The surface of SarZ covered by this minibinder was almost entirely helical. One part displayed a histidine among methionine, alanine and charged side chains, and the other was a long, largely polar helix toward the C-terminus. SarZ is a bacterial helix-turn-helix transcriptional regulator, and the binder was a helical protein of 92 residues. All structures and binding effects described here were computed, not measured.

Target sequence: MKDEMILIALHKIVKDLDHETMQIAGHYGLSFPQFMVLEALMHKDEMCIGDIKDTILSSNGTIPVIIQNLEKQGLLKRRKDLNDRRKSMISLTAQGRQIIEKIVPENTNMYRARFQIWSEEEKRTLIHLLNRYRQLIETGDE

Starting binder sequence: SYAKRLLAKVKAQKGKVGLSGEAEKIMQKLLKLLEKSIKKKKFTAALFDEAVQLATRLEKVFKADGETDASKKLMELIFALIYSLDYAYGPN

Co-folded model of the target and the binder:
């Protein structure tokens, strides 16, 4: 019974946090998948569409359509990869970077407020426990 | 990359804090780990654990010595860098 309680709690917590992130991104005219694409590119700088798809894991729309719409909004740009058979590398424009760099601090403040229910020691314990599970996932990759 | 920009900010803020003794030793281990992760584009769960442990130890040293705005900002940048590497190169 404890195992099912853990699973259900994780699902509900993630659903609540994603809902709040969606509201924040919506104030800047972005859907949740669009926010996730901009966030990925903020961290990884340049990505092909396949890399974006693997990072985002979104089922709410096709990644090429999401990228095309963001490009039309002036938030993403393409360049030719001179060293690879991949035709296009995707990156943030200055406008795209400006928007995501406004959203990320707001989103950080949101989940910091939610996590105030835990002490610093409780947060460290939770990070450790979650990372032990992530080690299980990692064994299949390496 | 974003991680490289954060690393540069960490190094600049480290200079403003002025580390000594134990804090400097911890910081050097942490920088070596994080710089290697950036270069290799790899950040295993084991490296994440080590980075968080080192950052936590460093934060405890600052708290024992008396936190300043400069040391708090340094810790925020360090955790942001760890998060960025985990996002980019960590397990799913």
């Amino acid at each position: 019974m404890k195992d099912e309680m853990i699973l259900i709690a994780l699902h509900k917590i993630v659903k609540d946090l994603d809902h709040e992130t969606m509201q924040i991104a919506g104030h800047y005219g972005l859907s949740f998948p669009q926010f996730m694409v901009l966030e990925a590119l903020m961290h990884k700088d340049e990505m092909c569409i396949g890399d974006i798809k693997d990072t985002i894991l979104s089922s709410n729309g096709t990644i090429p359509v999401i990228i095309q719409n963001l490009e039309k909004q002036g938030l993403l740009k393409r360049r030719k990869d001179l060293n690879d058979r991949r035709k296009s590398m995707i990156s943030l424009t200055a406008q795209g970077r400006q928007i995501i760099e406004k959203i990320v601090p707001e989103n950080t403040n949101m989940y910091r407020a939610r996590f105030q229910i835990w002490s610093e020691e409780e947060k460290r314990t939770l990070i450790h426990l979650l990372n032990r599970y992530r080690q299980l996932i990692e064994t299949g990759d390496e | 990359s974003y991680a490289k920009r954060l690393l540069a900010k960490v190094k600049a803020q480290k200079g403003k804090v002025g580390l000594s003794g134990e804090a400097e030793k911890i910081m050097q281990k942490l920088l070596k780990l994080l710089e290697k992760s950036i270069k290799k584009k790899k950040f295993t769960a084991a490296l994440f654990d080590e980075a968080v442990q080192l950052a936590t130890r460093l934060e405890k040293v600052f708290k024992a010595d008396g936190e300043t705005d400069a040391s708090k900002k340094l810790m925020e940048l360090i955790f942001a860098l760890i998060y960025s590497l985990d996002y980019a190169y960590g397990p799913n």

In the starting model, the binder's N-terminus and helix 4 lay around target His43, while helix 3 and the tail followed the target helix from Arg124 to Glu138. Each mutant was made from, and compared with, the working design, meaning the best sequence up to that point.

## Mutant 1: Y2L+Y87H

Binder Tyr2 rested against target Met42 and His43, and binder Tyr87 against target Glu39, Ala40, His43 and Thr55. With leucine and histidine in their places, the mutant came out far behind in the prediction. No reliable binding position was found, perhaps because the smaller side chains enclosed target His43 poorly.

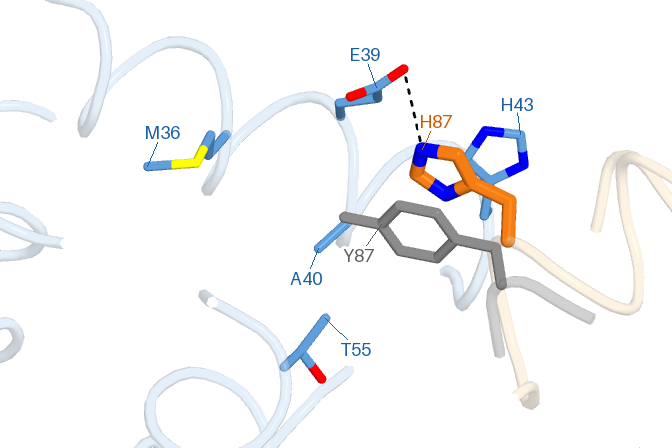
Y87H beside target Glu39, Ala40, His43 and Thr55, with the old side chain gray, the new one orange and target residues blue. These views use one predicted model apiece and draw its polar contacts as dashes; the text goes by what most predictions agree on, which may be fewer bonds.

## Mutant 2: Y87F

This mutation removed only the hydroxyl from binder Tyr87, the helix 4 ring beside target His43. The prediction put it level with the working design. Phenylalanine kept target Glu39, Ala40 and His43 but lost Thr55, suggesting that the hydroxyl added little in this setting.

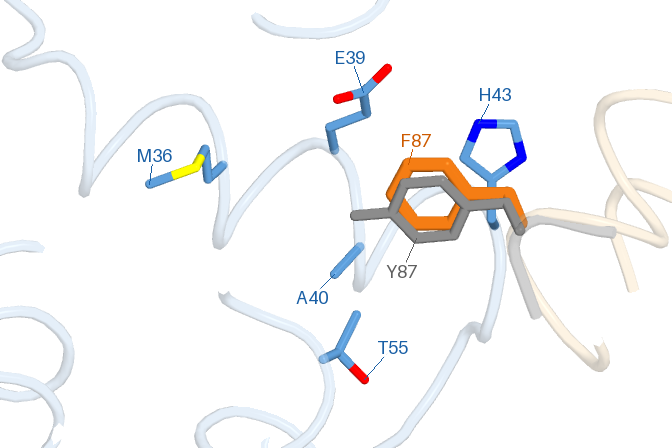
Y87F with target Met36, Glu39, Ala40, His43 and Thr55.

## Mutant 3: A12K

Binder Ala12, in helix 1, had no lasting contact with SarZ. Lysine there came out even in the prediction. It found no partner either, so the added charge probably lay outside the interface.

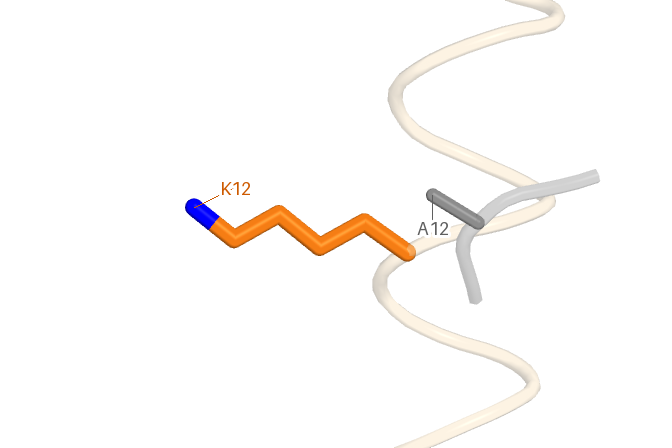
A12K, with no target residue near enough to be drawn.

## Mutant 4: Y2A+R5F

In helix 1, alanine replaced the binder Tyr2 ring that lay on target Met42 and His43, and phenylalanine replaced Arg5, salt-bridged to target Asp45. The pair fell far behind in the prediction, and the binder could not be placed with confidence. Lost packing, lost charge pairing or both could have been responsible.

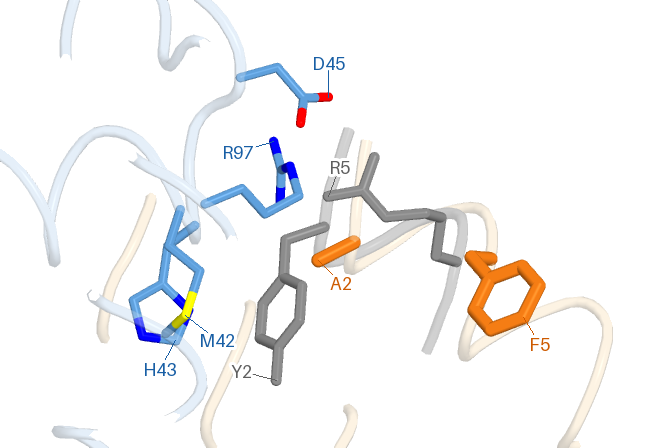
Y2A+R5F with target Met42, His43, Asp45 and Arg97.

## Mutant 5: A45L+Y87K

Binder Ala45, in helix 3, touched target Gln135 and hydrogen-bonded through its backbone to Asn131 and Glu138. It became leucine, while binder Tyr87, in the patch around target Ala40, became lysine. The mutant came out level in the prediction.

Leucine lay against target Arg134 and Gln135, and lysine kept only target His43. Binder Arg5 gained a salt bridge to target Glu101, so gains elsewhere may have offset the missing ring.

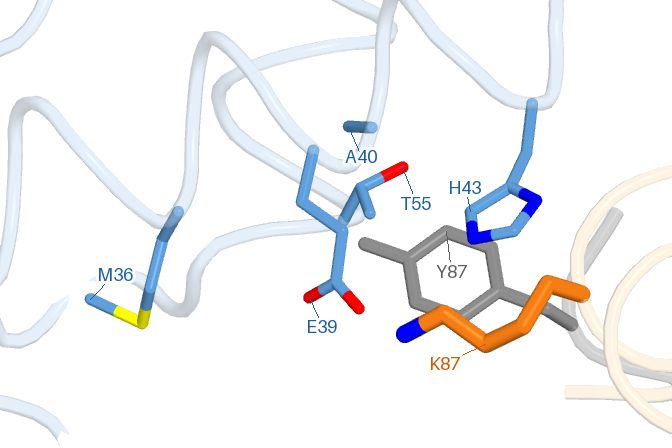
Y87K with target Glu39, Ala40, His43 and Thr55.

## Mutant 6: S1K+S84L

Binder Ser1 hydrogen-bonded through its backbone to target Asp45, and binder Ser84, in helix 4, hydrogen-bonded to target His43. Changing them to lysine and leucine left the mutant far behind in the prediction, without a dependable model of the complex. A leucine side chain cannot hydrogen-bond and may have crowded the histidine, although neither mutation was examined alone.

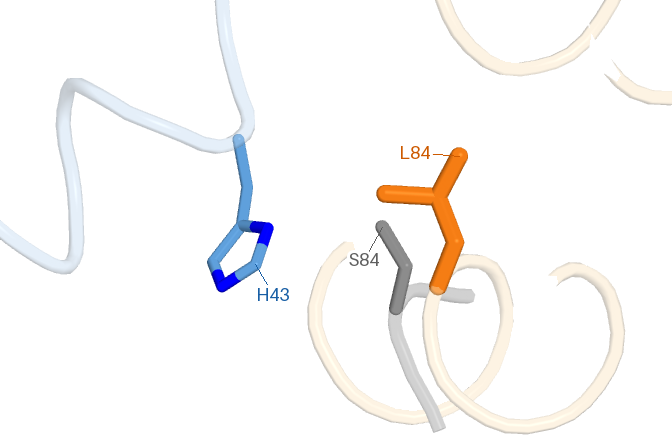
S84L next to target His43.

## Mutant 7: K4Q+P91R

Glutamine replaced binder Lys4, which had no steady partner. Arginine replaced Pro91, a tail residue that touched target Arg134 and Glu138 and made a backbone hydrogen bond to the former. In the prediction this came out neither ahead nor behind. The arginine stayed against target Glu138 and formed a salt bridge with Asp141, apparently an even exchange for the contacts with Arg134.

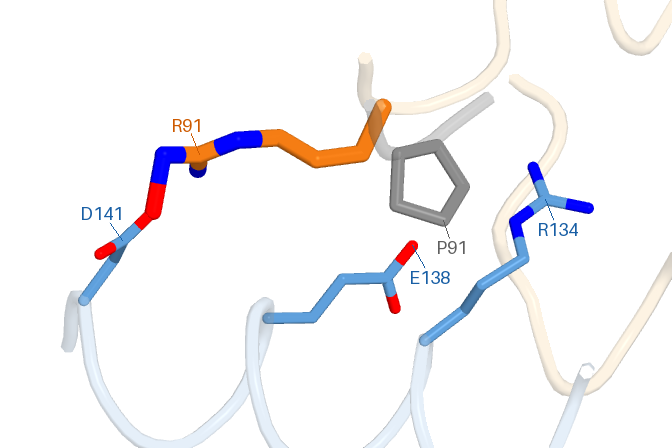
P91R with target Arg134, Glu138 and Asp141.

## Mutant 8: Y2T+Y87Q

Binder Tyr2 and Tyr87, both in contact with target His43, became threonine and glutamine. This mutant came out behind in the prediction. Its placement on SarZ was uncertain, and the smaller polar groups plausibly lacked the broad packing faces of the rings.

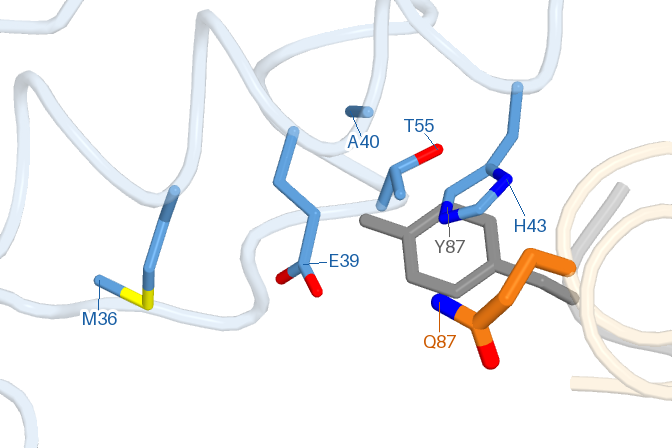
Y87Q with target Glu39, Ala40, His43 and Thr55.

## Mutant 9: K42N+P91D

Binder Lys42, a loop residue without steady contacts, became asparagine, and Pro91, against target Arg134 and Glu138, became aspartate. The predicted result was about a tie. Aspartate formed a salt bridge with target Arg134 but also sat near the negative Glu138, so attraction and repulsion may have cancelled.

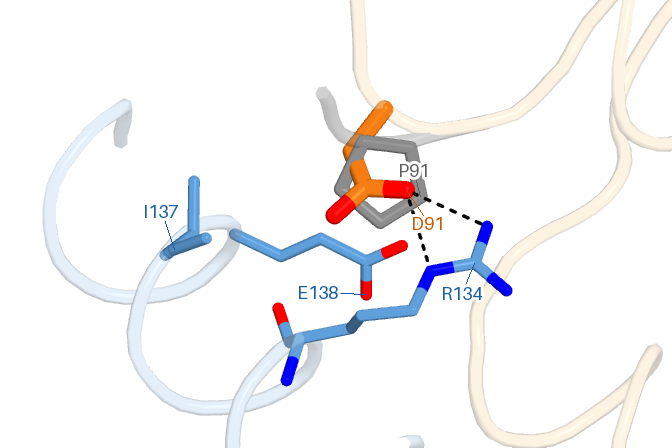
P91D with target Arg134, Ile137 and Glu138.

## Mutant 10: Y2H+P91Y

Histidine replaced binder Tyr2 on target Met42 and His43, and tyrosine replaced binder Pro91 beside target Arg134 and Glu138. The mutant held level in the prediction, leaving the start as the working design. Histidine preserved the packing at position 2, hinting that another flat ring could serve, while the new tyrosine lay on target Ile137 and Glu138.

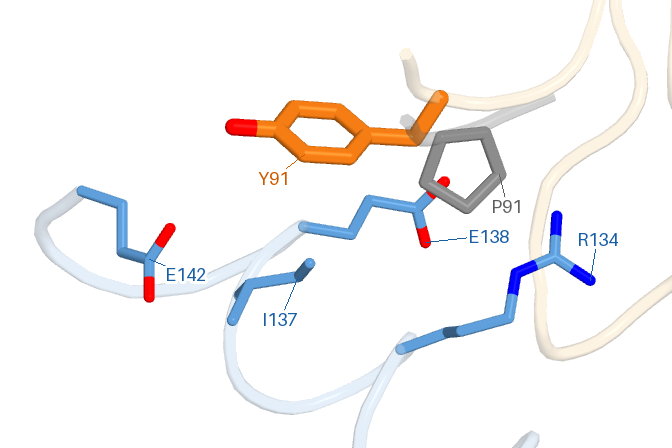
P91Y with target Arg134, Ile137, Glu138 and Glu142.

## Mutant 11: F48Q

Binder Phe48, in helix 3, pressed against target Ile127 and Asn131. Glutamine at this position came out ahead in the prediction, and F48Q entered the working design.

The new amide hydrogen-bonded to target Asn131. Nearby, binder Ala45 traded its backbone bond to that asparagine for packing against it and target Arg134, and binder Asp49 met target His128. Glutamine probably suited this spot because it could satisfy a polar group that phenylalanine merely covered.

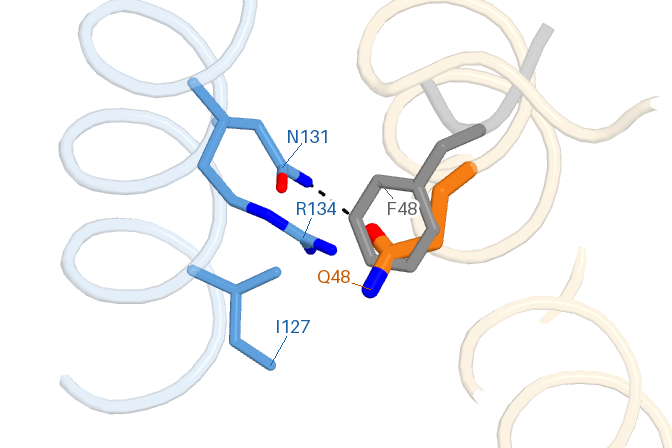
F48Q with target Ile127, Asn131 and Arg134.

## Mutant 12: Y87L

Binder Tyr87 now touched target Glu39, Ala40, His43, Lys44 and Thr55 and hydrogen-bonded to the Ala40 backbone. Leucine alone put the design far behind in the prediction, with no trustworthy arrangement of the complex. Hydrophobicity was apparently not enough: a short, branched side chain may have fitted poorly where a flat ring or a flexible lysine had earlier been tolerated.

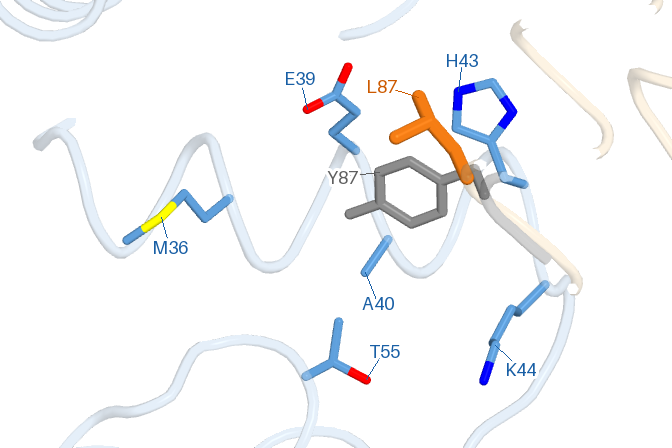
Y87L with target Glu39, Ala40, His43, Lys44 and Thr55.

## Mutant 13: F79Y+G90S

Neither binder Phe79, in helix 4, nor Gly90, in the tail, contacted SarZ consistently. As tyrosine and serine they came out ahead in the prediction, and both were carried forward. Binder Tyr79 remained without a partner, Ser90 only grazed target Arg134, and binder Pro91 lost its hold on that arginine. The contacts did not explain the gain.

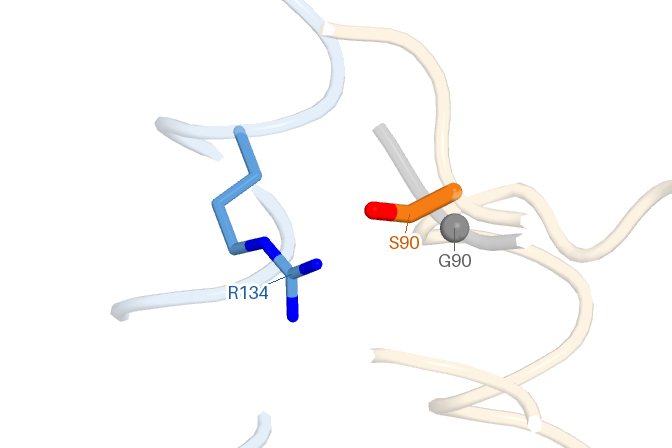
G90S near target Arg134.

## Mutant 14: D49A+K60N

In helix 3, binder Asp49 hydrogen-bonded to target His128 and touched Asn131, while binder Lys60 formed a salt bridge with target Glu121. Substituting alanine and asparagine set the mutant behind in the prediction. Alanine scarcely reached target Asn131, and asparagine had no steady partner. The lost polar pairings were a likely cause, though their shares could not be separated.

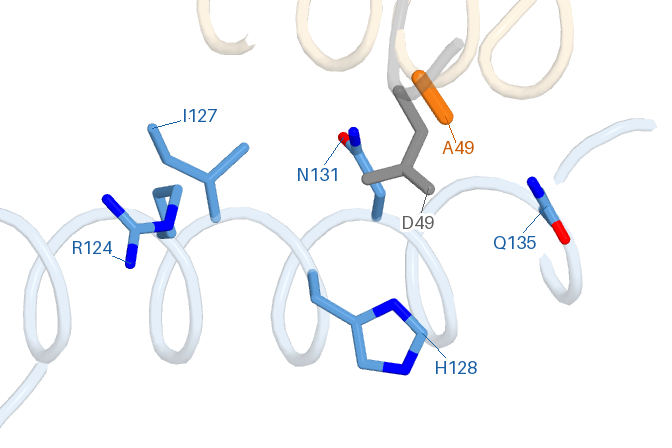
D49A with target Arg124, His128 and Asn131.

## Mutant 15: Y2Q+Y87H

Glutamine replaced binder Tyr2 at target Met42 and His43, and histidine replaced binder Tyr87, which hydrogen-bonded to the backbone of target Ala40. The prediction placed the mutant far behind. Glutamine only brushed its neighbours, and histidine, although still packed, lost that bond and target Thr55. Thinner coverage of this patch seemingly outweighed renewed links from binder Ser1 and Arg5 to target Asp45.

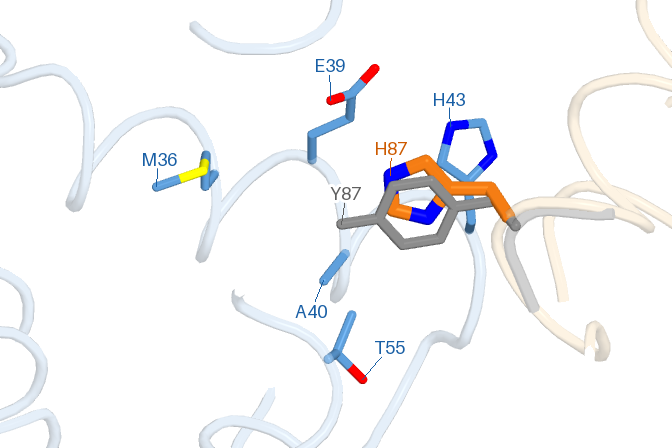
Y87H with target Met36, Glu39, Ala40, His43 and Thr55.

## Mutant 16: A45K+Y87F

Binder Ala45, tucked against target Asn131 and Arg134, became lysine, and binder Tyr87, bonded to the target Ala40 backbone, became phenylalanine. Together they came out far behind in the prediction.

Lysine paired with target Glu138 but brought positive charge close to Arg134. Phenylalanine kept the packing without the hydrogen bond. The earlier neutrality of Y87F cast suspicion on the lysine, but the hydroxyl may have mattered more in this working design.

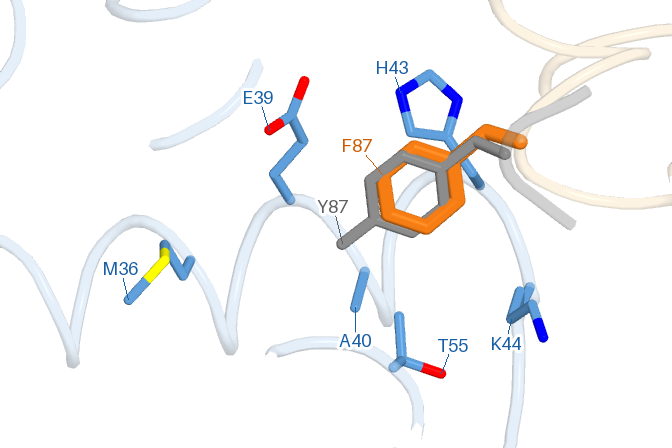
Y87F with target Glu39, Ala40, His43, Lys44 and Thr55.

## Mutant 17: Q53D+N92Q

Binder Gln53, in helix 3, had no steady contact, and the terminal Asn92 just reached target Asp141. With aspartate and glutamine, the mutant came out ahead in the prediction and became the working design.

Longer by one methylene, Gln92 lay on target Ile137 and hydrogen-bonded to Asp141. Binder Asp53 lightly touched target Arg124, and binder Asp49 gained a hydrogen bond to target Asn131. Better reach and complementary charge could each have contributed.

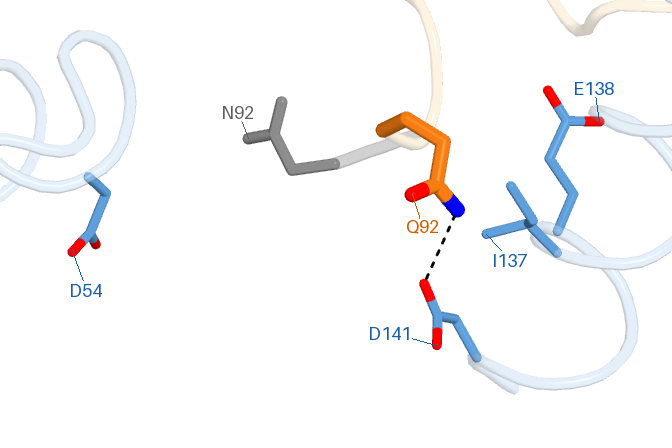
N92Q with target Ile137, Glu138 and Asp141.

## Mutant 18: Y2R+D53P

Arginine replaced binder Tyr2 on target Met42 and His43, and proline replaced binder Asp53 near target Arg124. This combination landed far behind in the prediction. Arginine retained the packing, but proline had no steady contact, and binder Val52 parted from target Ile127. Proline lacks a backbone amide hydrogen and may have distorted helix 3, although a cost from the arginine could not be excluded.

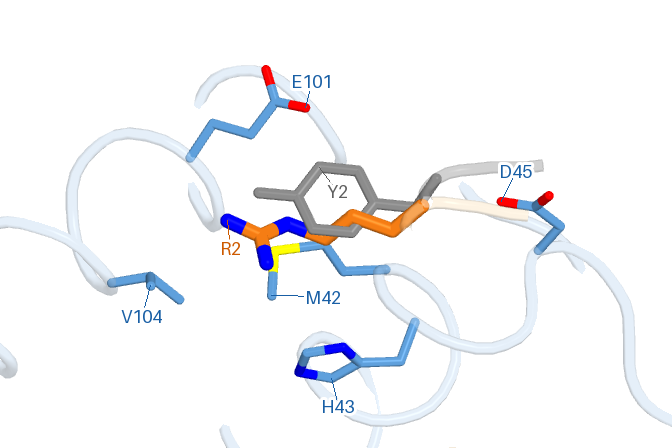
Y2R with target Met42, His43, Asp45 and Glu101.

## Mutant 19: Y83V

Binder Tyr83, in helix 4, hydrogen-bonded to target Glu39 and leaned on His43. Valine came out behind in the prediction. It kept neither interaction, presumably because it was too short to span the gap and had no hydroxyl.

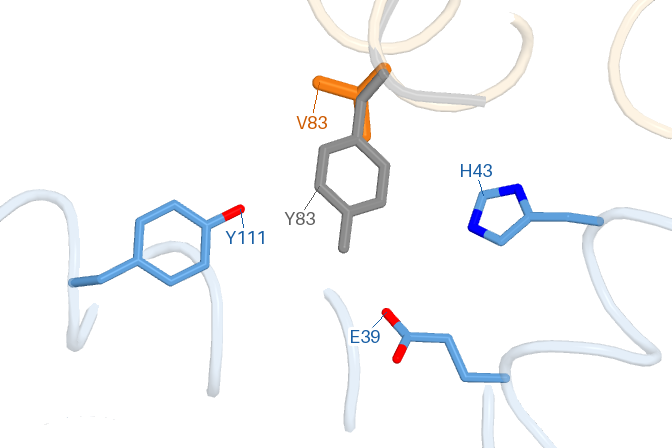
Y83V with target Glu39, His43 and Tyr111.

## The resulting design

The best design was mutant 17, which carried F48Q+Q53D+F79Y+G90S+N92Q and came out far ahead of the start in the prediction, with a confidently modelled interface.

Final binder sequence: SYAKRLLAKVKAQKGKVGLSGEAEKIMQKLLKLLEKSIKKKKFTAALQDEAVDLATRLEKVFKADGETDASKKLMELIYALIYSLDYAYSPQ

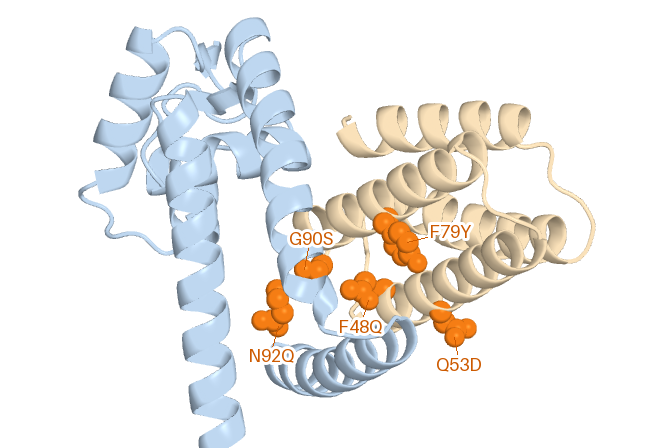
The whole final complex, with the target pale blue, the binder pale orange and side chains that differ from the start as orange spheres.

Around target His43, the predictions favored tyrosines at binder positions 2, 83 and 87, together with a small hydrogen-bonding serine at 84. Single mutations argued against valine at 83 and leucine at 87, and every mutant that replaced Tyr2 and Tyr87 together fell behind. The evidence for positions 2 and 84 came only from paired mutations.

Along the target helix from Arg124 to Glu138 and just beyond it, the predictions favored polar side chains of matching reach: binder Gln48 for target Asn131, Asp49 for target Arg124, His128 and Asn131, and Gln92 for target Asp141. Binder Ala45 and Val52 supplied compact packing, and Asp86, never varied, paired with target Arg134. Binder position 91 accepted quite different side chains. The choices to avoid appeared to be a nonpolar ring at 48 and, less certainly, loss of the acid at 49, positive charge at 45 and proline within helix 3.